Student: What chemical problem does this site on a Helicobacter peptidase M15C domain-containing protein pose?

Tutor: It mixes oily and aromatic side chains with charges of both signs, so a binder has to cover greasy surface without stranding charged groups away from water. Every structure and outcome here is computed, with no experiment behind it.

Student: The target is: MFYRFLICFFFAIPYAVANPSLALQCLKESYPNHTISITFSKIPKHNTLQEYENALIKGSLIESFAYVYPLGFHTLEPFKDSSRIRDYRFLASIYGENQNAVESHLKSMTWIDGSQILFNSKNDAYKALERVKTHLEQAIKKNPSLLIYLQNIGGTYKWRKIANTDRLSAHSFGIAIDINVAKSRYWLWDLKQKTFKDFTPKIPLEIILAFEQEGFIWGGRWWHYDTMHFEYRPEILCYAKALKDRI

The starting minibinder, our first reference, is: SLDFFKPLPNKDIVQYIIFVAREMLKQGIITAKEVEEYTAKAKSLKDSKDALISYLDQILDKNDDK

A model of the two together, with the target as the first chain:
């Protein structure tokens, strides 16, 4: 049991330390054709659940690094999802300022199940998904049981402003894919059925790694998991990997 | 089960009920007026952990297809 008191007595326990200069470096490396003109001296933490929830709606670019994406480990802080915070103004500046702009950048791809999907061509996102597809096809040849997770996908691009908020989903920017919904777990569905956290949410590791090696984060690593959801966030992976290497 | 919530301070359970209500609104399960109602009720129950967990259970059983 970790109380603040007990944590003080175990201060030798390793933690990922916030690193603003590394986060800025990862932003510049991940968005090489976009000028990153912001500066920041620290990565803020949210002191209340309300502050955290406000960041899910209106989070700044620096706040997207506040909760490190957990590579290979699932020690998660309750109520605060790693890497779920998005700066929508920043994403719009990369992928499209409005629906027409985003749609003008979309390219068609034939997915593994033969369906036609749309993905944003900006910032190498479309090509990253092409490489994911290639990795997944190779993995399926070695393990055909993977195919069922990659069929009947939930979708890629959808422009939506739902629930009277300024919030757009990553799908509205054409940078997210939901794999087979019927083979997936979603935290709210499980909470309503009283099975939340009764099982470790599972998608085969080969699928997760195929996406992560190409700059996609997986919603299954969130405390409020969404195991169908993969989202192109190369800066988030750059930061998490670099921090893990320094530990 | 909702046993995961038992170790949490009551104020965190209140805030989590509000968070769940907002997500249910985004999913189209409840209305904005219901979010306000759930928020007010959760705050009124702040002194009883059993009442808070029972109320969370109650709102999670809502099936509004509109």

Swapped residues are always the binder's, and the partners they touch are the target's. Phe19 rests against Glu53, Leu56, Trp187 and His224. Does methionine in place of Phe19 weaken or strengthen the association?

Tutor: Neither, by prediction, so the reference stays. Methionine keeps only Glu53 and His224, which apparently suffices in this setting.

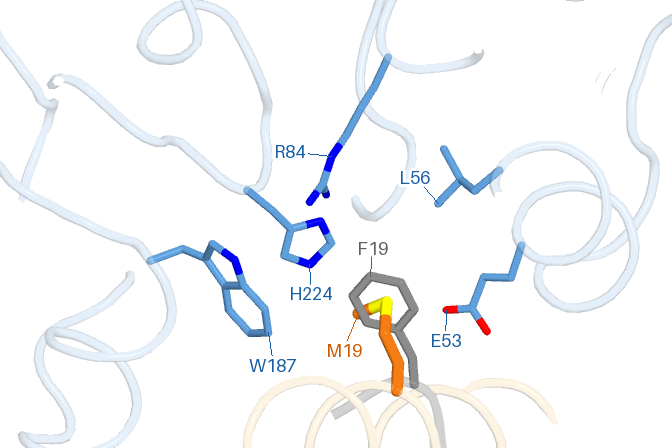
Methionine in place of Phe19 near target Glu53 and His224, with the old side chain gray, the new orange and target residues blue. Only one of the repeated predictions is pictured each time, with dashes for its possible hydrogen bonds; the text follows the consensus of the predictions, so the two can differ.

Student: Asp64 has no steady partner. Will lysine in its place let the binder engage more strongly?

Tutor: Yes, in the prediction, and this variant becomes the reference. Lys64 only grazes Lys192 and Gln193, while binder Val20 gains Leu191. These small changes don't clearly explain the gain.

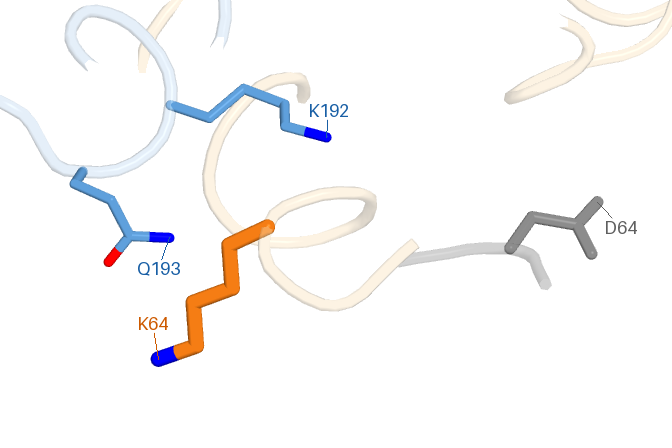
Lysine in place of Asp64 near target Lys192 and Gln193, with the old binder laid onto the new pose.

Student: Take methionine in place of Phe19, lysine in place of Arg22, which pairs with Glu53, and arginine in place of Lys64. These would impair recognition. True?

Tutor: True, predicted recognition suffers. Lys22 keeps the salt bridge and Arg64 stays peripheral, while Met19 gives up Leu56 and Trp187. That loss was tolerated alone, so the other swaps or the combination may be responsible.

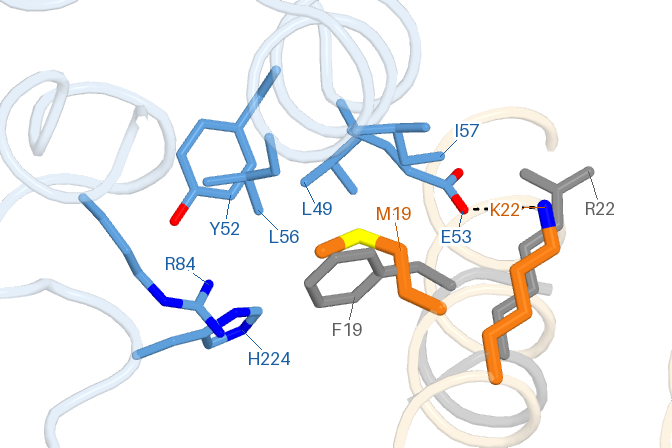
Methionine in place of Phe19 and lysine in place of Arg22, near target Glu53 and Leu56.

Student: Phe5 touches Leu191, and Asp12 brushes Leu49. With glycine in place of Phe5 and glutamate in place of both Asp12 and Arg22, which way would binding move?

Tutor: Sharply downward, most likely, with no reliable pose predicted. Glu22 could repel target Glu53, and glycine removes an oily side chain, but neither effect is isolated.

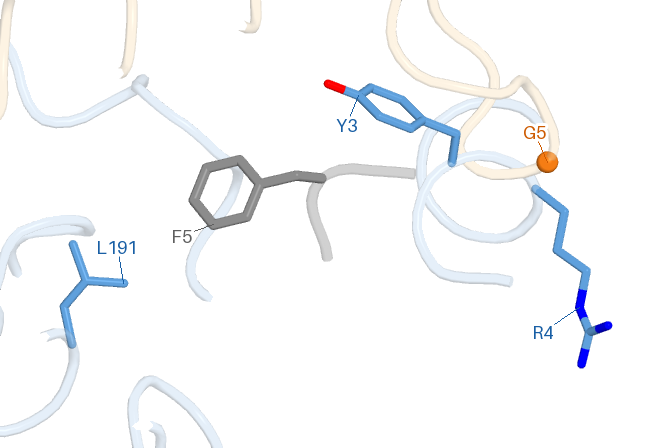
Glycine in place of Phe5 near target Leu191, with the variant laid onto the earlier pose.

Student: Val20 meets Leu191, and Asp57 forms a salt bridge with Lys194. Do alanine in place of Val20, leucine in place of Asp57 and serine in place of Lys64 weaken or strengthen the association?

Tutor: They greatly weaken the predicted association, leaving the binder's placement uncertain. Losing a charge pair while shrinking a hydrophobic contact is a plausible cause.

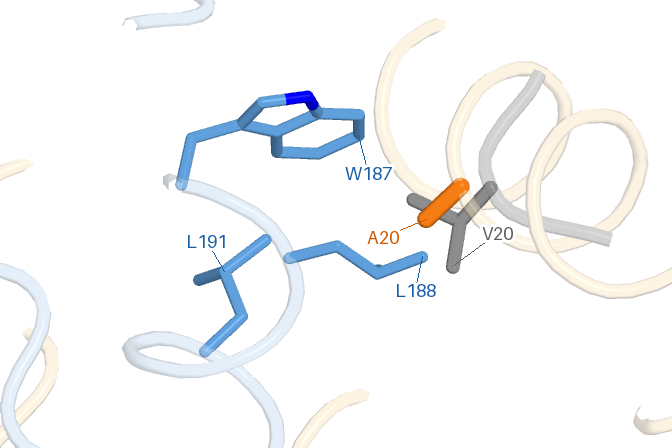
Alanine in place of Val20, near target Trp187, Leu188 and Leu191.

Student: Met24 lies against Leu188, and Lys26 against Ile162, near the like-charged Arg167. Will valine in place of Met24 and asparagine in place of Lys26 make engagement stronger?

Tutor: No, it is expected to be far weaker, and no convincing complex emerges. Perhaps short, branched valine cannot match methionine's reach, though the swaps aren't separated here.

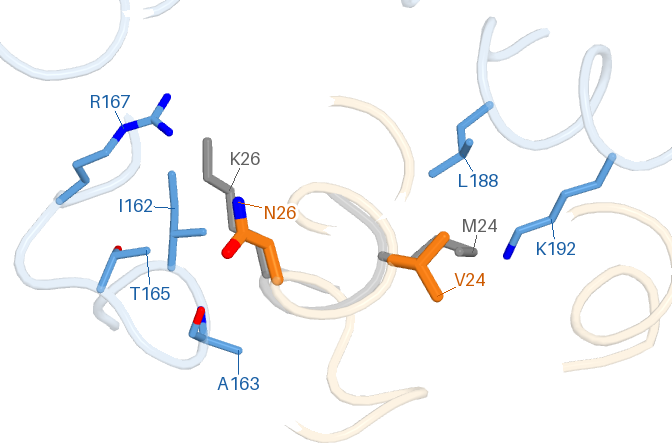
Valine in place of Met24 and asparagine in place of Lys26, near target Leu188 and Ile162.

Student: Phe4 touches Pro78 and Trp223, Ala32 grazes Asn164, and Asn63 has a backbone hydrogen bond with Lys192. Tryptophan in place of Phe4, threonine in place of Ala32 and glutamate in place of Asn63 would impair recognition. True?

Tutor: Not true; predicted recognition improves, making this the reference. Trp4 reaches Phe196, Lys197 and Trp223, Thr32 has no steady partner, and Glu63 skims Lys192. The larger ring or the added negative charge may help.

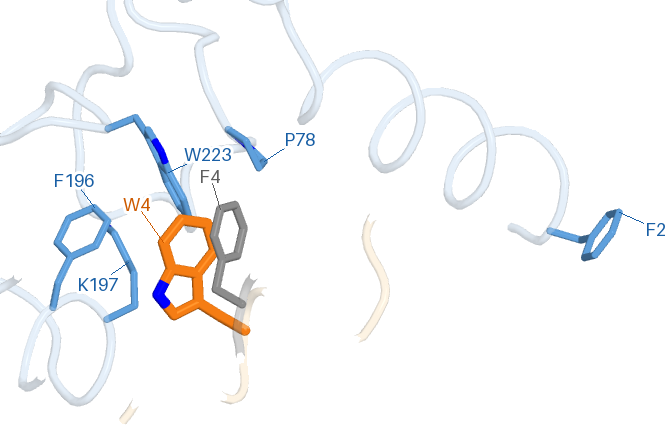
Tryptophan in place of Phe4, near target Phe196, Lys197 and Trp223.

Student: Leu60 nestles against Leu191, Lys192 and Lys194. Suppose the reference acquires tyrosine in place of Leu60, threonine in place of the salt-bridging Asp57 and aspartate in place of Glu63. Where would binding go?

Tutor: Far downward, by prediction. Thr57 cannot form the bridge, Tyr60 loses Lys194, and Asp63 touches nothing steadily. Binder Ser1 also loses its backbone bond to Lys194, suggesting that the hold around this lysine matters.

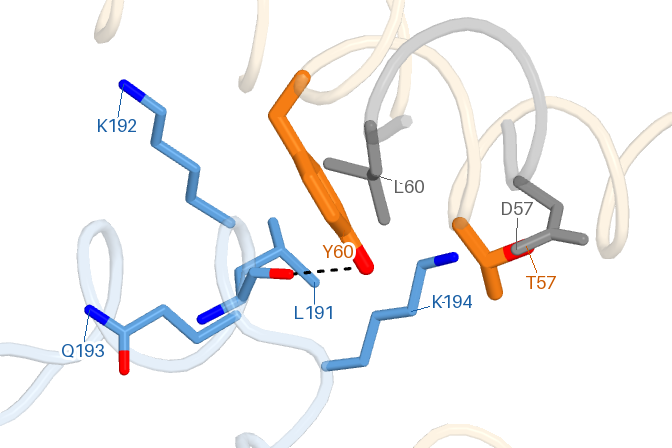
Tyrosine in place of Leu60 and threonine in place of Asp57, near target Leu191, Lys192 and Lys194.

Student: Phe19 now touches Leu49, Tyr52, Glu53, Leu56 and His224, and Asp61, like Asp57, pairs with Lys194. Do asparagine in place of Phe19, leucine in place of Asp57 and glycine in place of Asp61 weaken or strengthen the association?

Tutor: They weaken it severely in the model, which finds no dependable pose. Both salt bridges and a broad nonpolar contact are removed, and glycine may also loosen the helix.

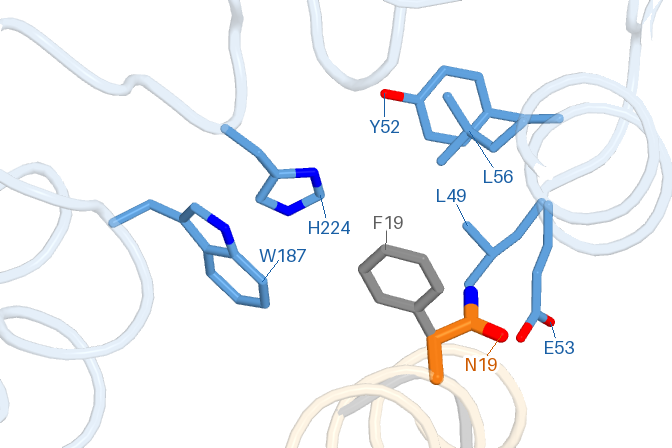
Asparagine in place of Phe19 near target Tyr52 and Leu56, with the variant laid onto the earlier pose.

Student: With Phe19 holding those partners, will methionine alone in its place let this reference engage more strongly?

Tutor: No, far less strongly, the prediction says. Met19 keeps just Tyr52 and Glu53, and the pose shifts. The same swap was neutral earlier, so the ring's value seems to depend on the rest of the binder.

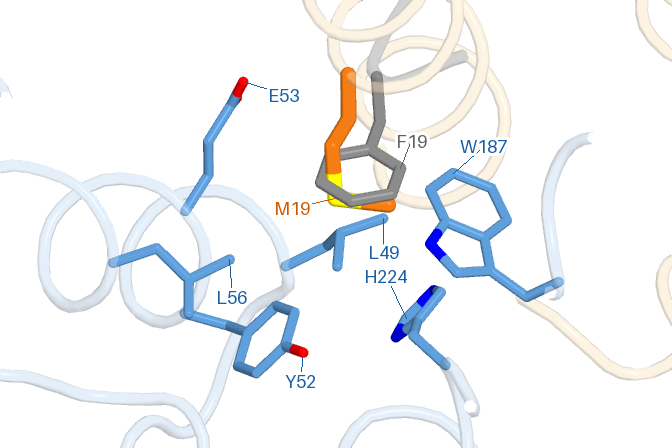
Methionine in place of Phe19, near target Leu49, Tyr52 and Glu53.

Student: Ser1 hydrogen-bonds to Asp198 and the backbone of Lys194. Lysine in place of Ser1, with glutamine in place of Asp57, would impair recognition. True?

Tutor: True, predicted recognition falls steeply, with no trustworthy placement. Neutral glutamine cannot replace the salt bridge, and a new positive charge near target Lys194 may add repulsion.

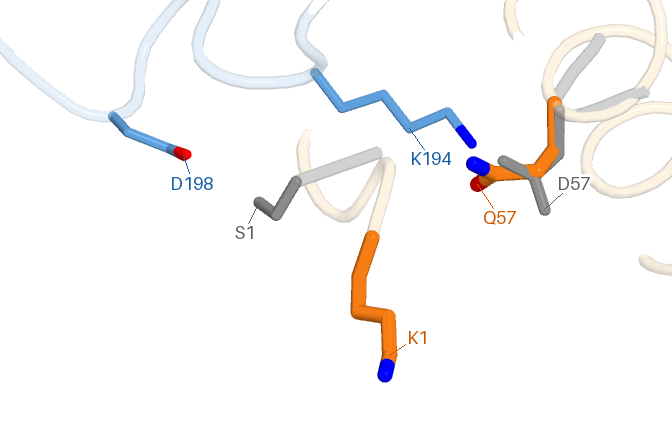
Lysine in place of Ser1 and glutamine in place of Asp57 near target Lys194 and Asp198, laid onto the earlier pose.

Student: Lys26 still touches Ile162. Given asparagine in place of Lys26 and isoleucine in place of Phe19, which direction would binding take?

Tutor: A large drop is predicted. Ile19 retains only Leu49 and Glu53, while Asn26 bonds to the backbone of Ala163. The likelier culprit is isoleucine, which covers less than the flat ring.

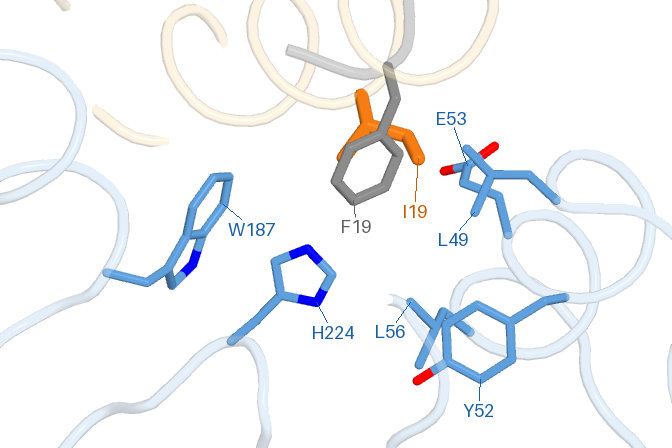
Isoleucine in place of Phe19, near target Leu49, Glu53 and His224.

Student: Do valine in place of Phe19 and isoleucine in place of Leu60, both well-packed positions, weaken or strengthen the association?

Tutor: They are predicted to weaken it greatly, and the pose becomes uncertain. Both newcomers are oily but branch close to the backbone, so shape probably matters as well as greasiness.

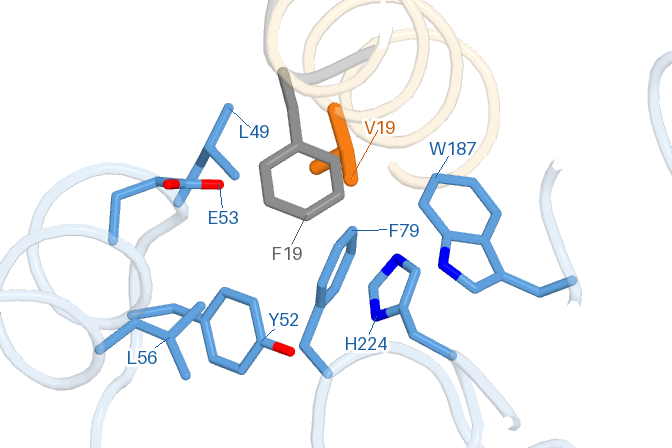
Valine in place of Phe19, near target Tyr52, Leu56 and His224.

Student: Glu23 leans on Trp187. Will tryptophan in place of Glu23, lysine in place of Ser1 and methionine in place of Phe19 give stronger engagement?

Tutor: No, computed engagement is far weaker, without a credible pose. Tryptophan might crowd target Trp187, but Met19 alone already harms this reference badly, so the others can't be judged.

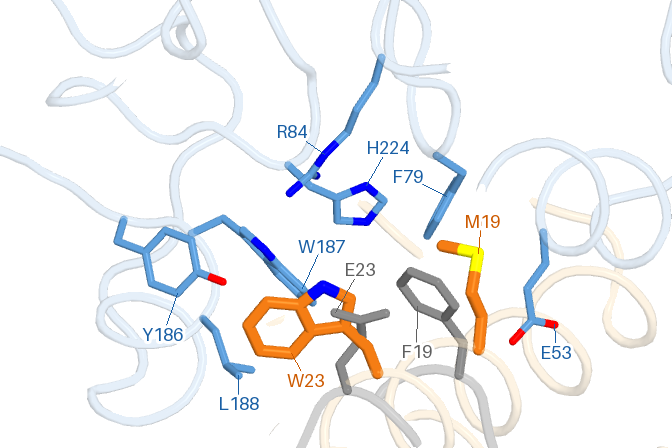
Methionine in place of Phe19 and tryptophan in place of Glu23, near target Tyr186 and Trp187.

Student: Trp4 still meets Phe196, Lys197 and Trp223, and Lys64 touches Gln193. Phenylalanine in place of Trp4, methionine in place of Phe19 and arginine in place of Lys64 would impair recognition. True?

Tutor: True, and heavily, by prediction. Phe4 sits against Pro78, Phe79 and Trp223, Arg64 keeps Gln193, and Met19 holds only Glu53 and His224. Apparently neither companion swap makes up for the lost ring.

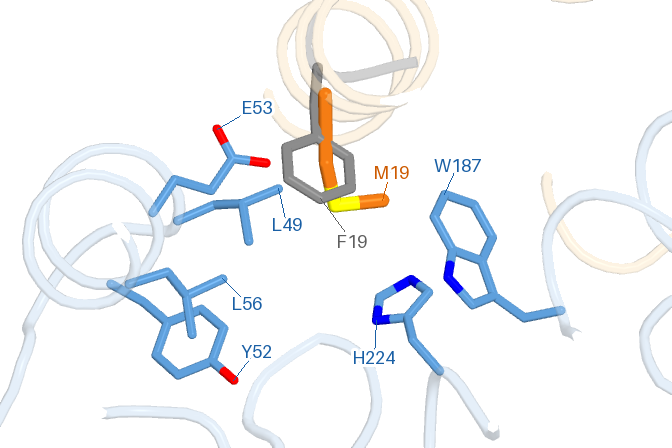
Methionine in place of Phe19, near target Glu53, Leu56 and His224.

Student: Imagine asparagine in place of Lys26, beside Ile162, and alanine in place of the partnerless Thr32. Which way would binding move?

Tutor: Upward, the model suggests, and this becomes the reference. Asn26 keeps Ile162, Ala32 has no steady contact, and binder Gln27 gains Tyr186. Removing a positive charge near target Arg167 may help, though the contacts don't settle it. The earlier setbacks involving Asn26 may therefore reflect its companion swaps.

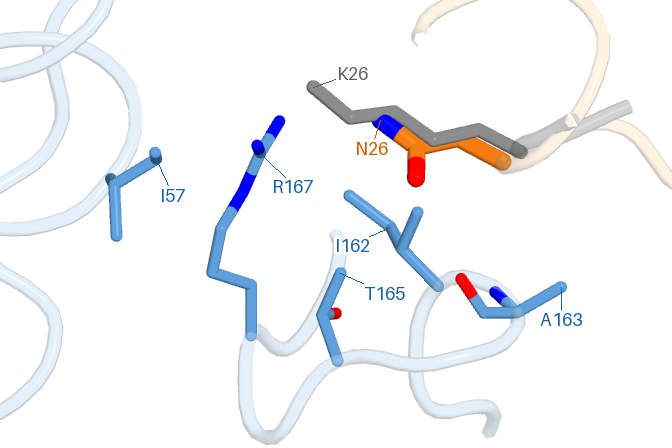
Asparagine in place of Lys26, near target Ile162, Ala163 and Arg167.

Student: Trp4 keeps its partners, Phe5 touches Leu191, and Phe19 has added Trp187. Do phenylalanine in place of Trp4, leucine in place of Phe5 and methionine in place of Phe19 weaken or strengthen the association?

Tutor: They strengthen the predicted association, giving a new reference. Phe4 fits among Phe79, Leu191, Phe196 and Trp223, binder Leu5 and Leu8 meet Phe79, and Met19 touches Glu53, Trp187 and His224. Binder Arg22 loses its salt bridge. Leu5 may let the loop repack, but the earlier variant with Phe4 and Met19 also differed at positions 26, 32 and 64, so leucine can't take sole credit.

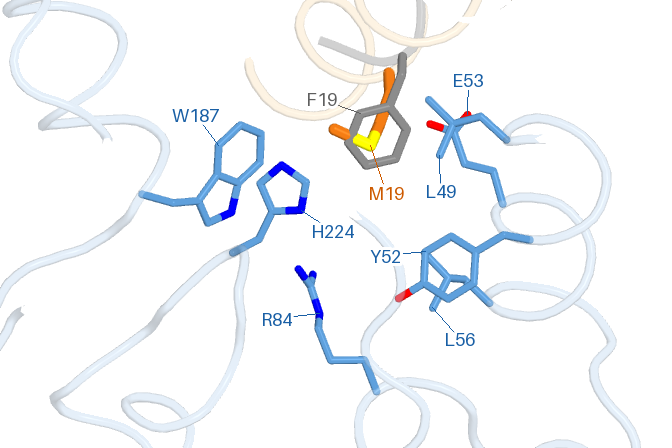
Methionine in place of Phe19, near target Glu53, Trp187 and His224.

Student: Asp12 now bonds to the backbone of Leu49, Gln15 bonds to Glu53, and Asp61 pairs with Lys194. Will phenylalanine in place of Asp12, valine in place of Gln15 and glutamine in place of Asp61 let the binder engage more strongly?

Tutor: No, much less strongly, by prediction. Phe12 touches Leu49 and Phe79, Val15 touches Leu49 and Gln50, and Gln61 merely brushes Lys192 and Lys194. Oily contact seemingly cannot repay the lost hydrogen bonds and charge pair, even though binder Arg22 regains its bridge.

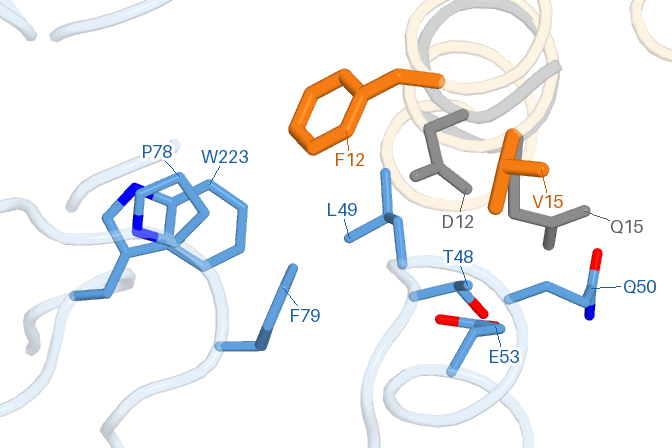
Phenylalanine in place of Asp12 and valine in place of Gln15, near target Leu49, Glu53 and Phe79.

Student: Which design comes out best overall?

Tutor: The current reference, predicted to bind far better than the start. It carries forward Leu5, Met19, Asn26, Glu63 and Lys64: SLDFLKPLPNKDIVQYIIMVAREMLNQGIITAKEVEEYTAKAKSLKDSKDALISYLDQILDKEKDK

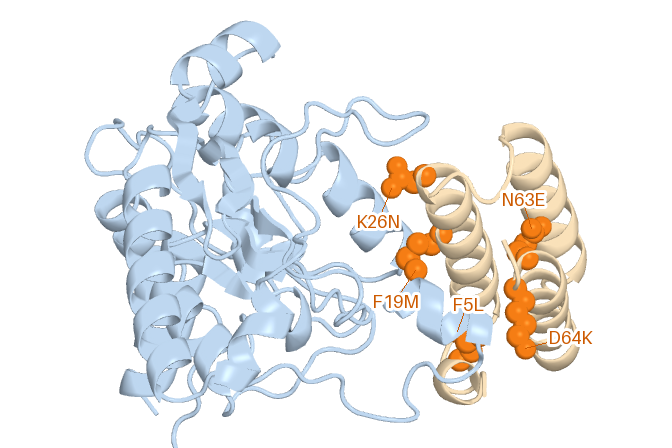
The final complex, with the target pale blue, the binder pale orange and side chains that differ from the start as orange spheres.

Student: So what does this target want from a binder?

Tutor: The predictions favor an aromatic ring at binder position 4, with leucines at 5 and 8, covering the patch around target Phe79 and Trp223. Along the first helix they favor hydrogen bonders: Asp12 to the backbone of Leu49, Gln15 to Glu53, Tyr16 to His224, Glu23 to Tyr186, and Asn26 to Arg160 and Ala163. Between these, binder Val20 and Met24 supply nonpolar cover for target Trp187, Leu188 and Leu191.

Binder position 19 suits a large hydrophobic side chain, with phenylalanine serving in several settings and methionine only in some. On the last helix, the predictions favor acids at 57 and 61 around target Lys194, with leucine at 60.

They disfavor removing those acids, putting short or polar side chains at 19, placing an acid at 22 opposite target Glu53, and trading hydrogen bonds for grease. These warnings come from combined swaps, so each is less certain for any single residue.